The binder covers a mostly helical, largely hydrophobic surface, with polar and charged residues along its edges. That surface belongs to the target, an archaeal protein annotated as containing a condensin complex subunit 1 C-terminal domain. Nothing here is measured in a lab: structures and outcomes alike are computed.

Target sequence: MRVVDDASNKGTPNYAGNIIYILAGLPEFLRKPMMRSRLNEFFTLQEEDKVEMIRNVVDALPSMEMGTVARLFKTWLELLHEFGDEKRHSIFSIYARVMISNVSKVARIDFAPLLDVLNSLDVDVRGATVASIKHVLQEMDEESKRVLLSSIPENVRRAVGLHS

Starting binder, 78 residues: DEVEEILILLELAGGNDEAKIFVKILIELIIIEEENKGSFSEEQKKEFRKSFRQVLKLFIEFVKEAKKKEDDEDADDD

Computed backbone of the complex, before any changes:
């Protein structure tokens, strides 16, 4: 594996961030089908490529305007509900692994707008989302779980029913 | 037409990876409109045109900045 990835990462994690901002700026009737296509493609990728894409998202989030990201986050969770438990578990599991390896970045993410979205979801979407978060955390060893939870604000942990 | 203009803009940007993302988004928007012809409300048609223009404007601005950067580098060689 090369020490430096290719030139596609030109000084910022702008590919992931640019896609997020463009999609968040679209009205829902355009955002949702475009995001569905992106998710369908994501689920066809090899594991290594899925991890790389999610790493690029996690790298971008600390510097992004999270109120804008929140609009995309709402659509994303609704789509993952449509895709079902298996696919939702798999993508949450990859996020958990990437976040454990990037605790300092995760600590800088502004979770407040994302928590507002979680609280605003339809009951069945929120329930499925929270259940998947708990499922993924239950699969982690205690050290990894403790490391991940230490990077997440207490009010966020409480909102999803997680206690250290 | 629109697709041809988009491809010309991609060529002007040197086909870089970010330009390809803009192109993909613009083409996907065109496909969505074609697949929903006749089913969009008048308000949705208006919102589509606004959204397409906004993404295209961002792409044009990106291409201009990419060309400006390239020209500045070449100007030092003259």
């Amino acid at each position: 594996m090369r020490v430096v990835d290719d030139a596609s990462n030109k000084g910022t994690p702008n590919y992931a961030g640019n896609i997020i901002y463009i999609l968040a700026g679209l009205p829902e009737f355009l955002r949702k089908p475009m995001m569905r296509s992106r998710l369908n493609e994501f689920f066809t990728l090899q594991e290594e490529d899925k991890v790389e894409m999610i790493r690029n998202v996690v790298d971008a989030l600390p510097s992004m305007e999270m109120g804008t990201v929140a609009r995309l986050f709402k659509t994303w969770l609704e789509l993952l509900h449509e895709f079902g438990d298996e696919k939702r578990h798999s993508i949450f599991s990859i996020y958990a692994r990437v976040m454990i390896s990037n605790v300092s970045k995760v600590a800088r993410i502004d979770f407040a707008p994302l928590l507002d979205v979680l609280n605003s979801l339809d009951v069945d979407v929120r329930g499925a989302t929270v259940a998947s978060i708990k499922h993924v955390l239950q699969e982690m060893d205690e050290e990894s779980k403790r490391v991940l939870l230490s990077s997440i604000p207490e009010n966020v942990r409480r909102a999803v029913g997680l206690h250290s | 037409d629109e697709v041809e203009e988009i491809l010309i803009l991609l060529e002007l940007a040197g086909g870089n990876d970010e330009a390809k993302i803009f192109v993909k988004i613009l083409i996907e928007l065109i496909i969505i409109e074609e697949e929903n012809k006749g089913s969009f409300s008048e308000e949705q048609k208006k919102e589509f045109r606004k959204s397409f223009r906004q993404v295209l404007k961002l792409f044009i601005e990106f291409v201009k900045e990419a060309k400006k950067k390239e020209d500045d580098e070449d100007a030092d060689d003259d």

The binder meets the target with its second and third helices and the loop between them. Each mutant is built on the best design so far, the current lead, and compared with it. Edits are always in the binder, and target residues are identified as such.

## Mutant 1

Is this binder improved by Asn16 to Tyr and Phe40 to Ser? It appears not; predicted binding worsens sharply.

Both positions lie in loops. Asn16 has no lasting hold on the target, while Phe40 rests against target Phe29. The mutant cannot be placed reliably, so its contacts are unknown. Losing the aromatic pairing is a plausible cause, but Tyr16 may contribute.

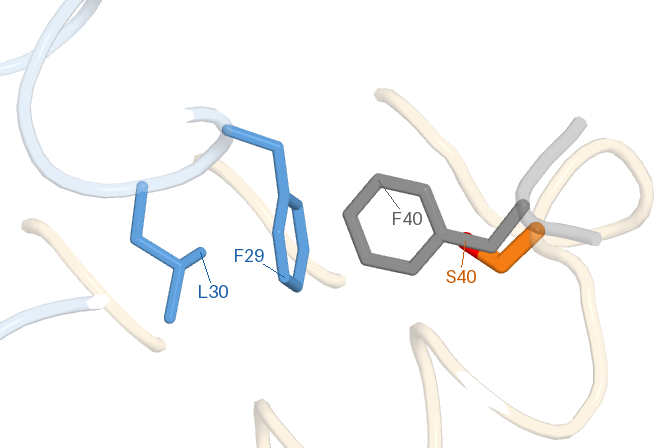
Phe40 to Ser beside target Phe29 and Leu30, with the old side chain gray, the new one orange and target residues blue. Dashes in these pictures mark polar contacts in a single prediction; only those that persist from model to model count as bonds in the text.

## Mutant 2

Glu18 to Asn, Glu47 to Leu and Val55 to Met: keep or toss? Toss; modelled binding is much weaker.

In helix 3, Leu47 adds target Pro27 to its contact with target Phe29, and Met55 settles against target Ile22 and Leu26. In helix 2, the shorter, uncharged Asn still meets target Tyr15 but loses the glutamate's hydrogen bond to target Asn18. That bond may matter more than the added hydrophobic contact, though no edit is tested alone.

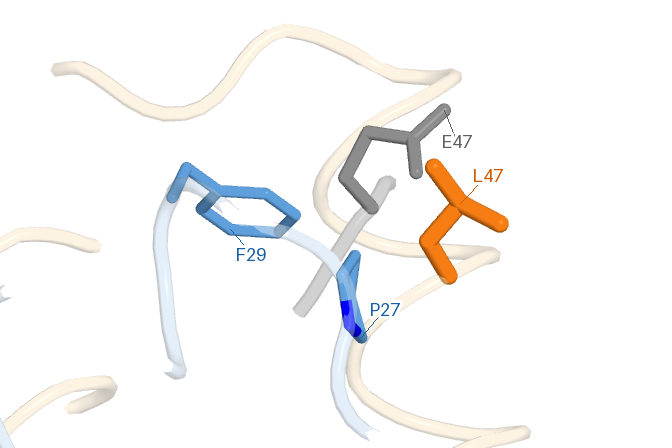
Glu47 to Leu beside target Pro27 and Phe29.

## Mutant 3

Would swapping the current lead for a mutant with Gln44 to Ile and Phe48 to Leu improve our hit? No, the prediction is a large setback.

Both helix 3 positions keep their partners, target Phe29 and Leu30 respectively. Binder Ile32, however, leaves target Pro33 and Met34 for target Leu30. The helices may sit differently, but the contacts do not show which edit is costly.

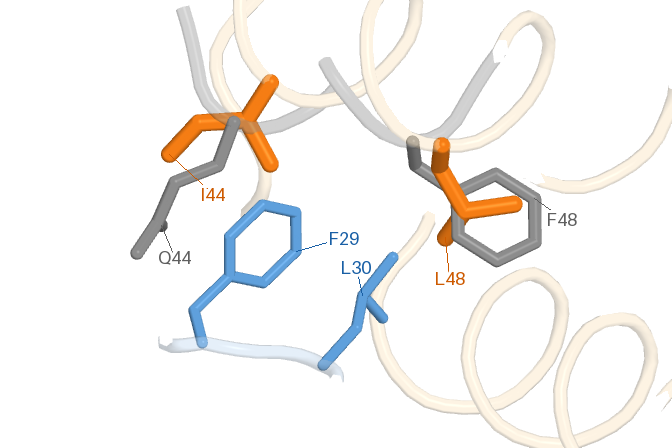
Phe48 to Leu and Gln44 to Ile beside target Phe29 and Leu30.

## Mutant 4

Is it correct to say that Leu12 to Glu with Phe22 to Tyr outperforms the current lead? Correct; it is predicted to bind better, and both edits are carried forward.

Position 12, in helix 1, stays off the interface. Tyr22, in helix 2, lies against target Ile22 just as Phe does. Both edits add polarity, but the contacts do not explain the gain.

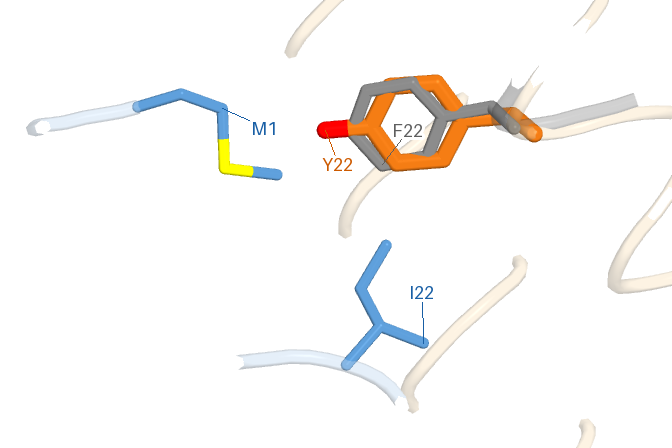
Phe22 to Tyr with target Met1 and Ile22.

## Mutant 5

What do Lys24 to His and Phe40 to Leu do to affinity? They are predicted to reduce it.

Lys24, in helix 2, forms a salt bridge with target Glu41, despite lying near the like charge of target Arg38. Shorter and mostly neutral, His loses the bridge and only grazes that arginine. Leu40 still meets target Phe29, but without an aromatic ring. Either change could account for the drop.

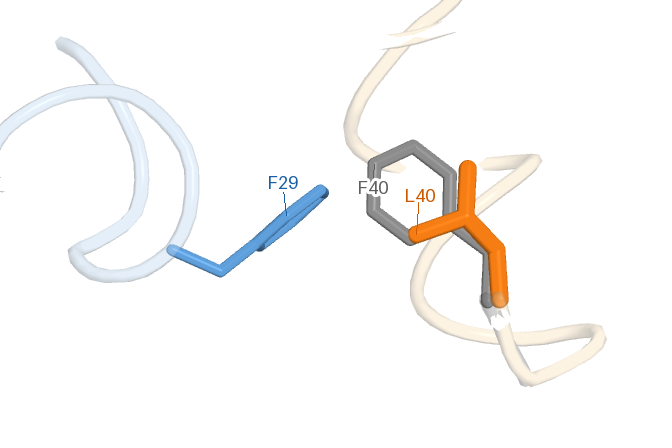
Phe40 to Leu beside target Phe29, with the old binder laid onto the new pose.

## Mutant 6

Is the binder improved by Asp17 to Gly, Glu18 to Asp and Leu58 to Ile? It appears not; computed binding worsens.

Gly17 gives up a faint touch on target Tyr15, while Ile58, in helix 3, sits more firmly against target Ile22. Asp18 keeps the charge and the contact with target Tyr15, yet loses the hydrogen bond to target Asn18. As in mutant 2, reach may matter here, although glycine could also loosen the start of helix 2.

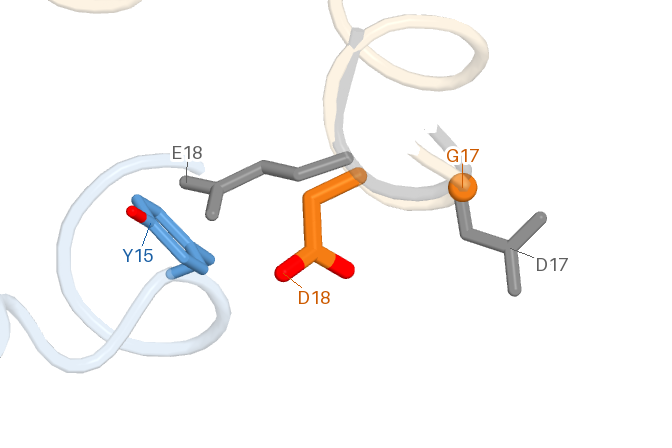
Glu18 to Asp and Asp17 to Gly near target Tyr15, with the old binder laid onto the new pose.

## Mutant 7

Ile8 to Ala, Ile32 to Leu and Gln54 to Trp: keep or toss? Keep; predicted binding improves, and this mutant becomes the current lead.

Gln54, in helix 3, makes no lasting contact, whereas Trp spreads across target Tyr21, Ile22, Gly25 and Leu26. A glycine leaves room on a helix surface that a broad ring can fill. Leu32 keeps target Pro33 and trades target Met34 for Leu30, and position 8 stays off the interface. Trp54 is the likeliest contributor, though it is not isolated.

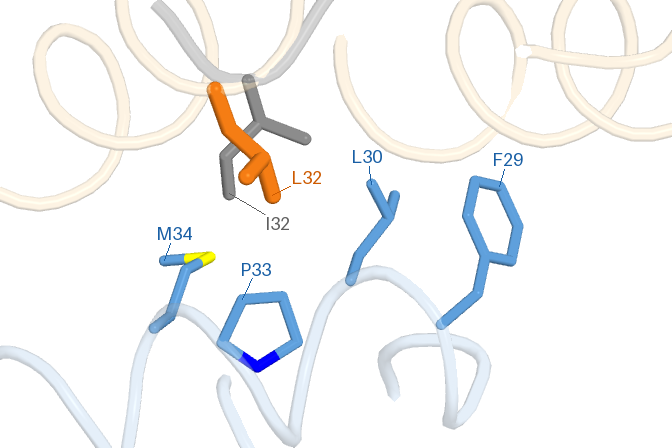
Ile32 to Leu among target Phe29, Leu30, Pro33 and Met34.

## Mutant 8

Would a mutant with Lys24 to Trp, Ile25 to Gly and Trp54 to Leu improve our hit? No, it is a large predicted setback.

Trp24 cannot form the salt bridge with target Glu41, and the one between binder Glu28 and target Arg38 also disappears. Gly25 gives up target Ile22, and Leu54 merely brushes target Gly25. With charge pairing and hydrophobic cover lost together, the blame cannot be divided.

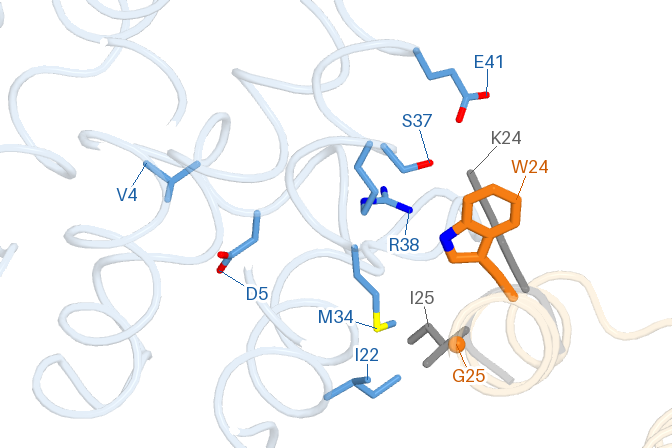
Lys24 to Trp and Ile25 to Gly near target Ile22, Met34, Arg38 and Glu41.

## Mutant 9

Does a mutant with Leu7 to Arg, Asp17 to Pro and Ile25 to Leu outperform the current lead? No; predicted binding is on par, so the lead stays.

Position 7 is off the interface, and Pro17 skims target Tyr15 as Asp does. Leu25 keeps the contact with target Ile22, suggesting that either branched hydrophobic side chain will serve.

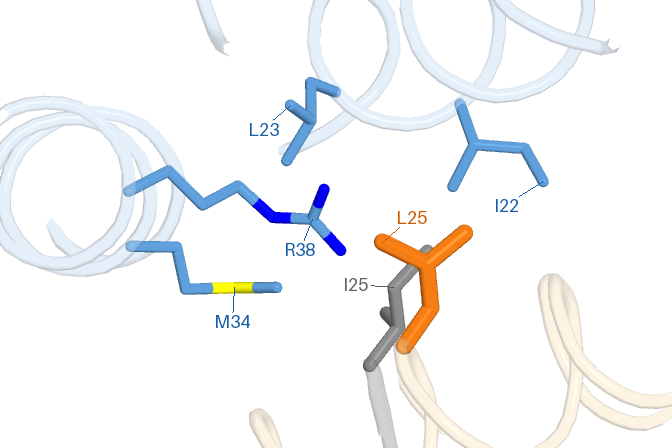
Ile25 to Leu near target Ile22, Leu23, Met34 and Arg38.

## Mutant 10

What do Asp17 to Thr and Tyr22 to Met do to affinity? They lower it, according to the prediction.

Thr17 makes fuller contact with target Tyr15, but Met22 hardly reaches target Ile22, and binder Glu28 loses target Met34. A flexible chain probably covers the isoleucine less well than a ring, though Thr17 may share responsibility.

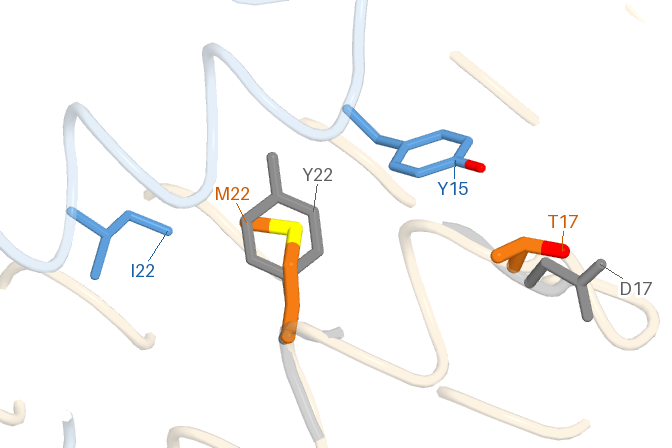
Tyr22 to Met and Asp17 to Thr near target Tyr15 and Ile22, with the old binder laid onto the new pose.

## Mutant 11

Is the binder improved by Phe40 to Leu and Lys64 to Pro? It appears not; modelled binding weakens.

Leu40 still meets target Phe29. Position 64 is off the interface, but proline can distort helix 3, and binder Val55 loses target Ile22. Leu40 also appears in the weaker mutant 5, hinting that this site prefers a ring.

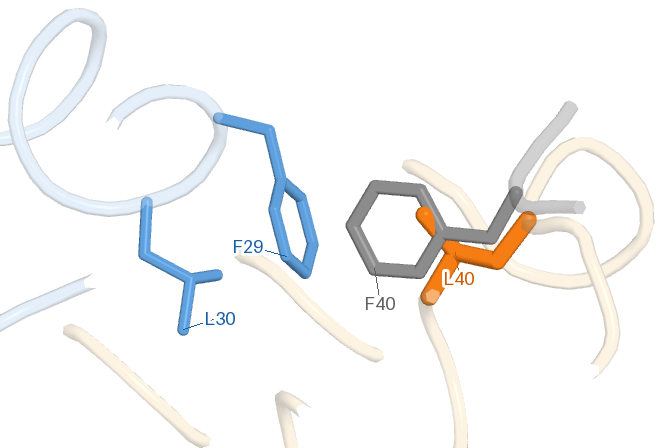
Phe40 to Leu beside target Phe29 and Leu30.

## Mutant 12

Asp17 to Pro and Ser39 to Val: keep or toss? Either; predicted binding is about the same, and the lead is retained.

Pro17 again only skims target Tyr15, and a helix often accepts proline in its first turn. Position 39, at the other end of helix 2, engages the target in neither form.

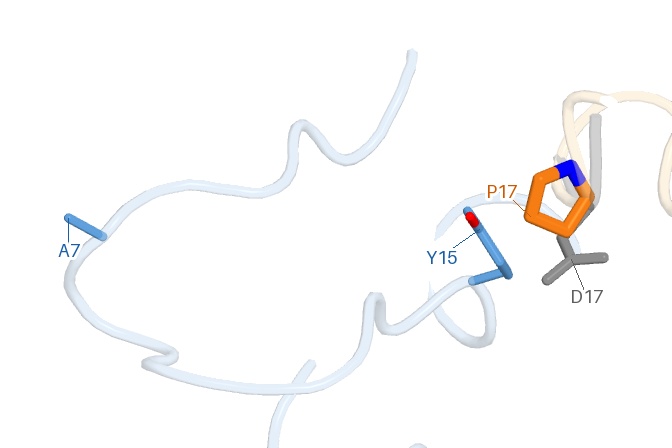
Asp17 to Pro near target Ala7 and Tyr15.

## Mutant 13

Would switching to Leu7 to Arg, Ile31 to Gln and Lys64 to Pro improve our hit? No, it is predicted to be a lateral move, and the lead stands.

None of these positions holds the target. Binder Tyr22 gains a hydrogen bond to target Asn18, while binder Val55 again loses target Ile22. Since Pro64 is tolerated here, Leu40 becomes the stronger suspect in mutant 11.

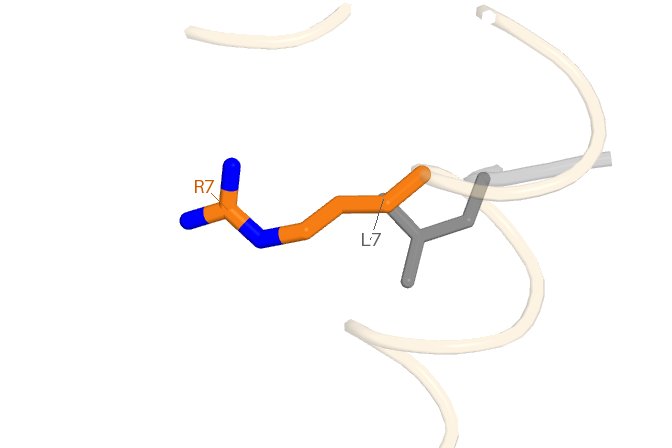
Leu7 to Arg, with no target residue close enough to draw.

## Mutant 14

Is it correct that Asp17 to Leu with Leu29 to Tyr outperforms the current lead? Incorrect; its predicted binding is far poorer.

Leu17 leans on target Tyr15, and Tyr29, in helix 2, keeps target Leu30 and Met34. Nearby, binder Glu28 trades its salt bridge with target Arg38 for a hydrogen bond to target Ser37, and binder Leu32 loses target Leu30. The bulkier Tyr may push the helix out of place, though Leu17 is not cleared.

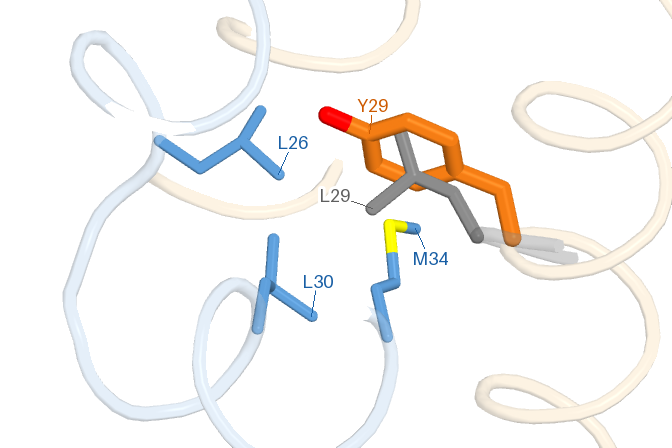
Leu29 to Tyr among target Leu26, Leu30 and Met34.

## Mutant 15

What do Tyr22 to Phe, Lys24 to Arg and Phe48 to Ser do to affinity? They leave predicted affinity about level, so none is carried forward.

Phe22 still covers target Ile22, and Arg24 preserves the salt bridge with target Glu41. Ser48 largely lets go of target Leu30, but binder Phe40 picks it up, perhaps compensating, while binder Leu29 loses target Met34. Neither the Tyr22 hydroxyl nor the Phe48 ring seems essential, which casts some suspicion on Ile44 in mutant 3.

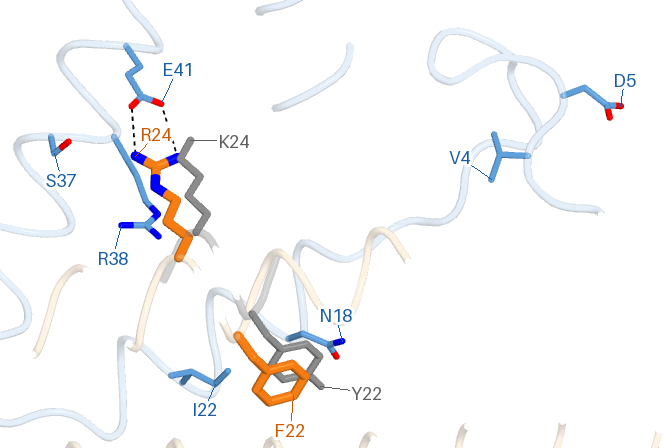
Lys24 to Arg and Tyr22 to Phe near target Asn18, Ile22, Arg38 and Glu41.

## Mutant 16

Is the binder improved by Glu2 to Tyr and Ile25 to Leu? It appears not; predicted binding hardly changes.

Position 2, in helix 1, stays off the interface. Leu25 again preserves the contact with target Ile22, as in mutant 9.

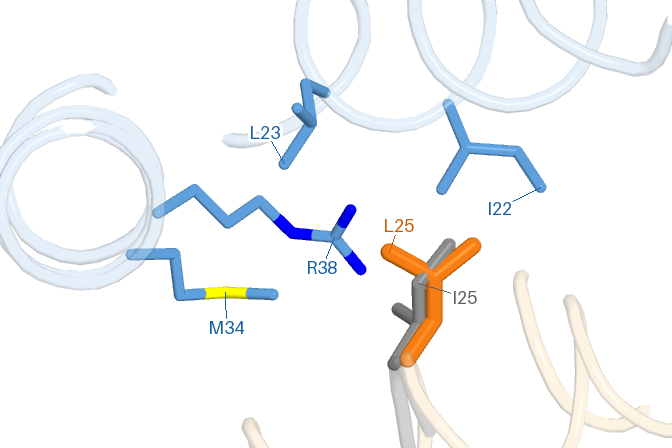
Ile25 to Leu beside target Ile22, Leu23, Met34 and Arg38.

## What the target wants

The best design is mutant 7, carrying Ile8 to Ala, Leu12 to Glu, Phe22 to Tyr, Ile32 to Leu and Gln54 to Trp. It is predicted to bind far better than the starting binder, with a confidently modelled interface.

Final sequence: DEVEEILALLEEAGGNDEAKIYVKILIELIILEEENKGSFSEEQKKEFRKSFRWVLKLFIEFVKEAKKKEDDEDADDD

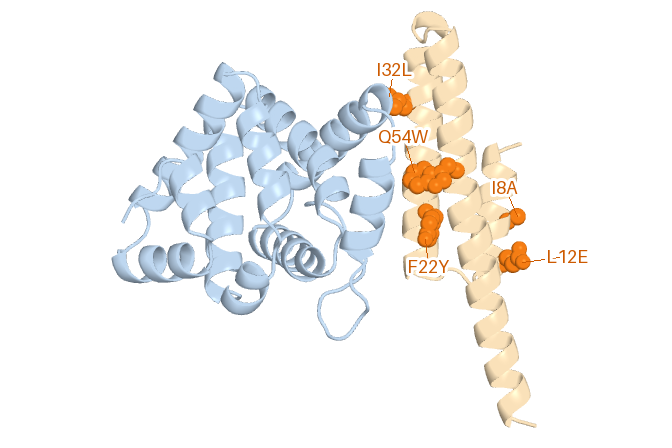
The final complex, with the target pale blue, the binder pale orange and side chains that differ from the start as orange spheres.

Because edits come in groups, preferences at single positions are inferences. The predictions favor hydrophobic cover around target Ile22: an aromatic ring at binder position 22, Ile or Leu at 25, and Trp at 54 extending over target Tyr21, Gly25 and Leu26, supported by Val55 and Leu58. Binder Ile21 covers target Tyr15 and Ile19. Across target Leu30, Pro33 and Met34, the favored design places leucines at 29 and 32, and it meets target Phe29 with Phe40, Gln44 and Glu47.

At the edges, the predictions favor long polar side chains: binder Glu18 reaching target Asn18, Lys or Arg at 24 pairing with target Glu41, and Glu28 pairing with target Arg38. They argue against shortening position 18, removing the charge at 24, putting Gly at 25 or Tyr at 29, and losing the rings at 22, 40 or 54. Extra hydrophobic contact is not enough in itself, since several mutants gain it and are still predicted to bind less well.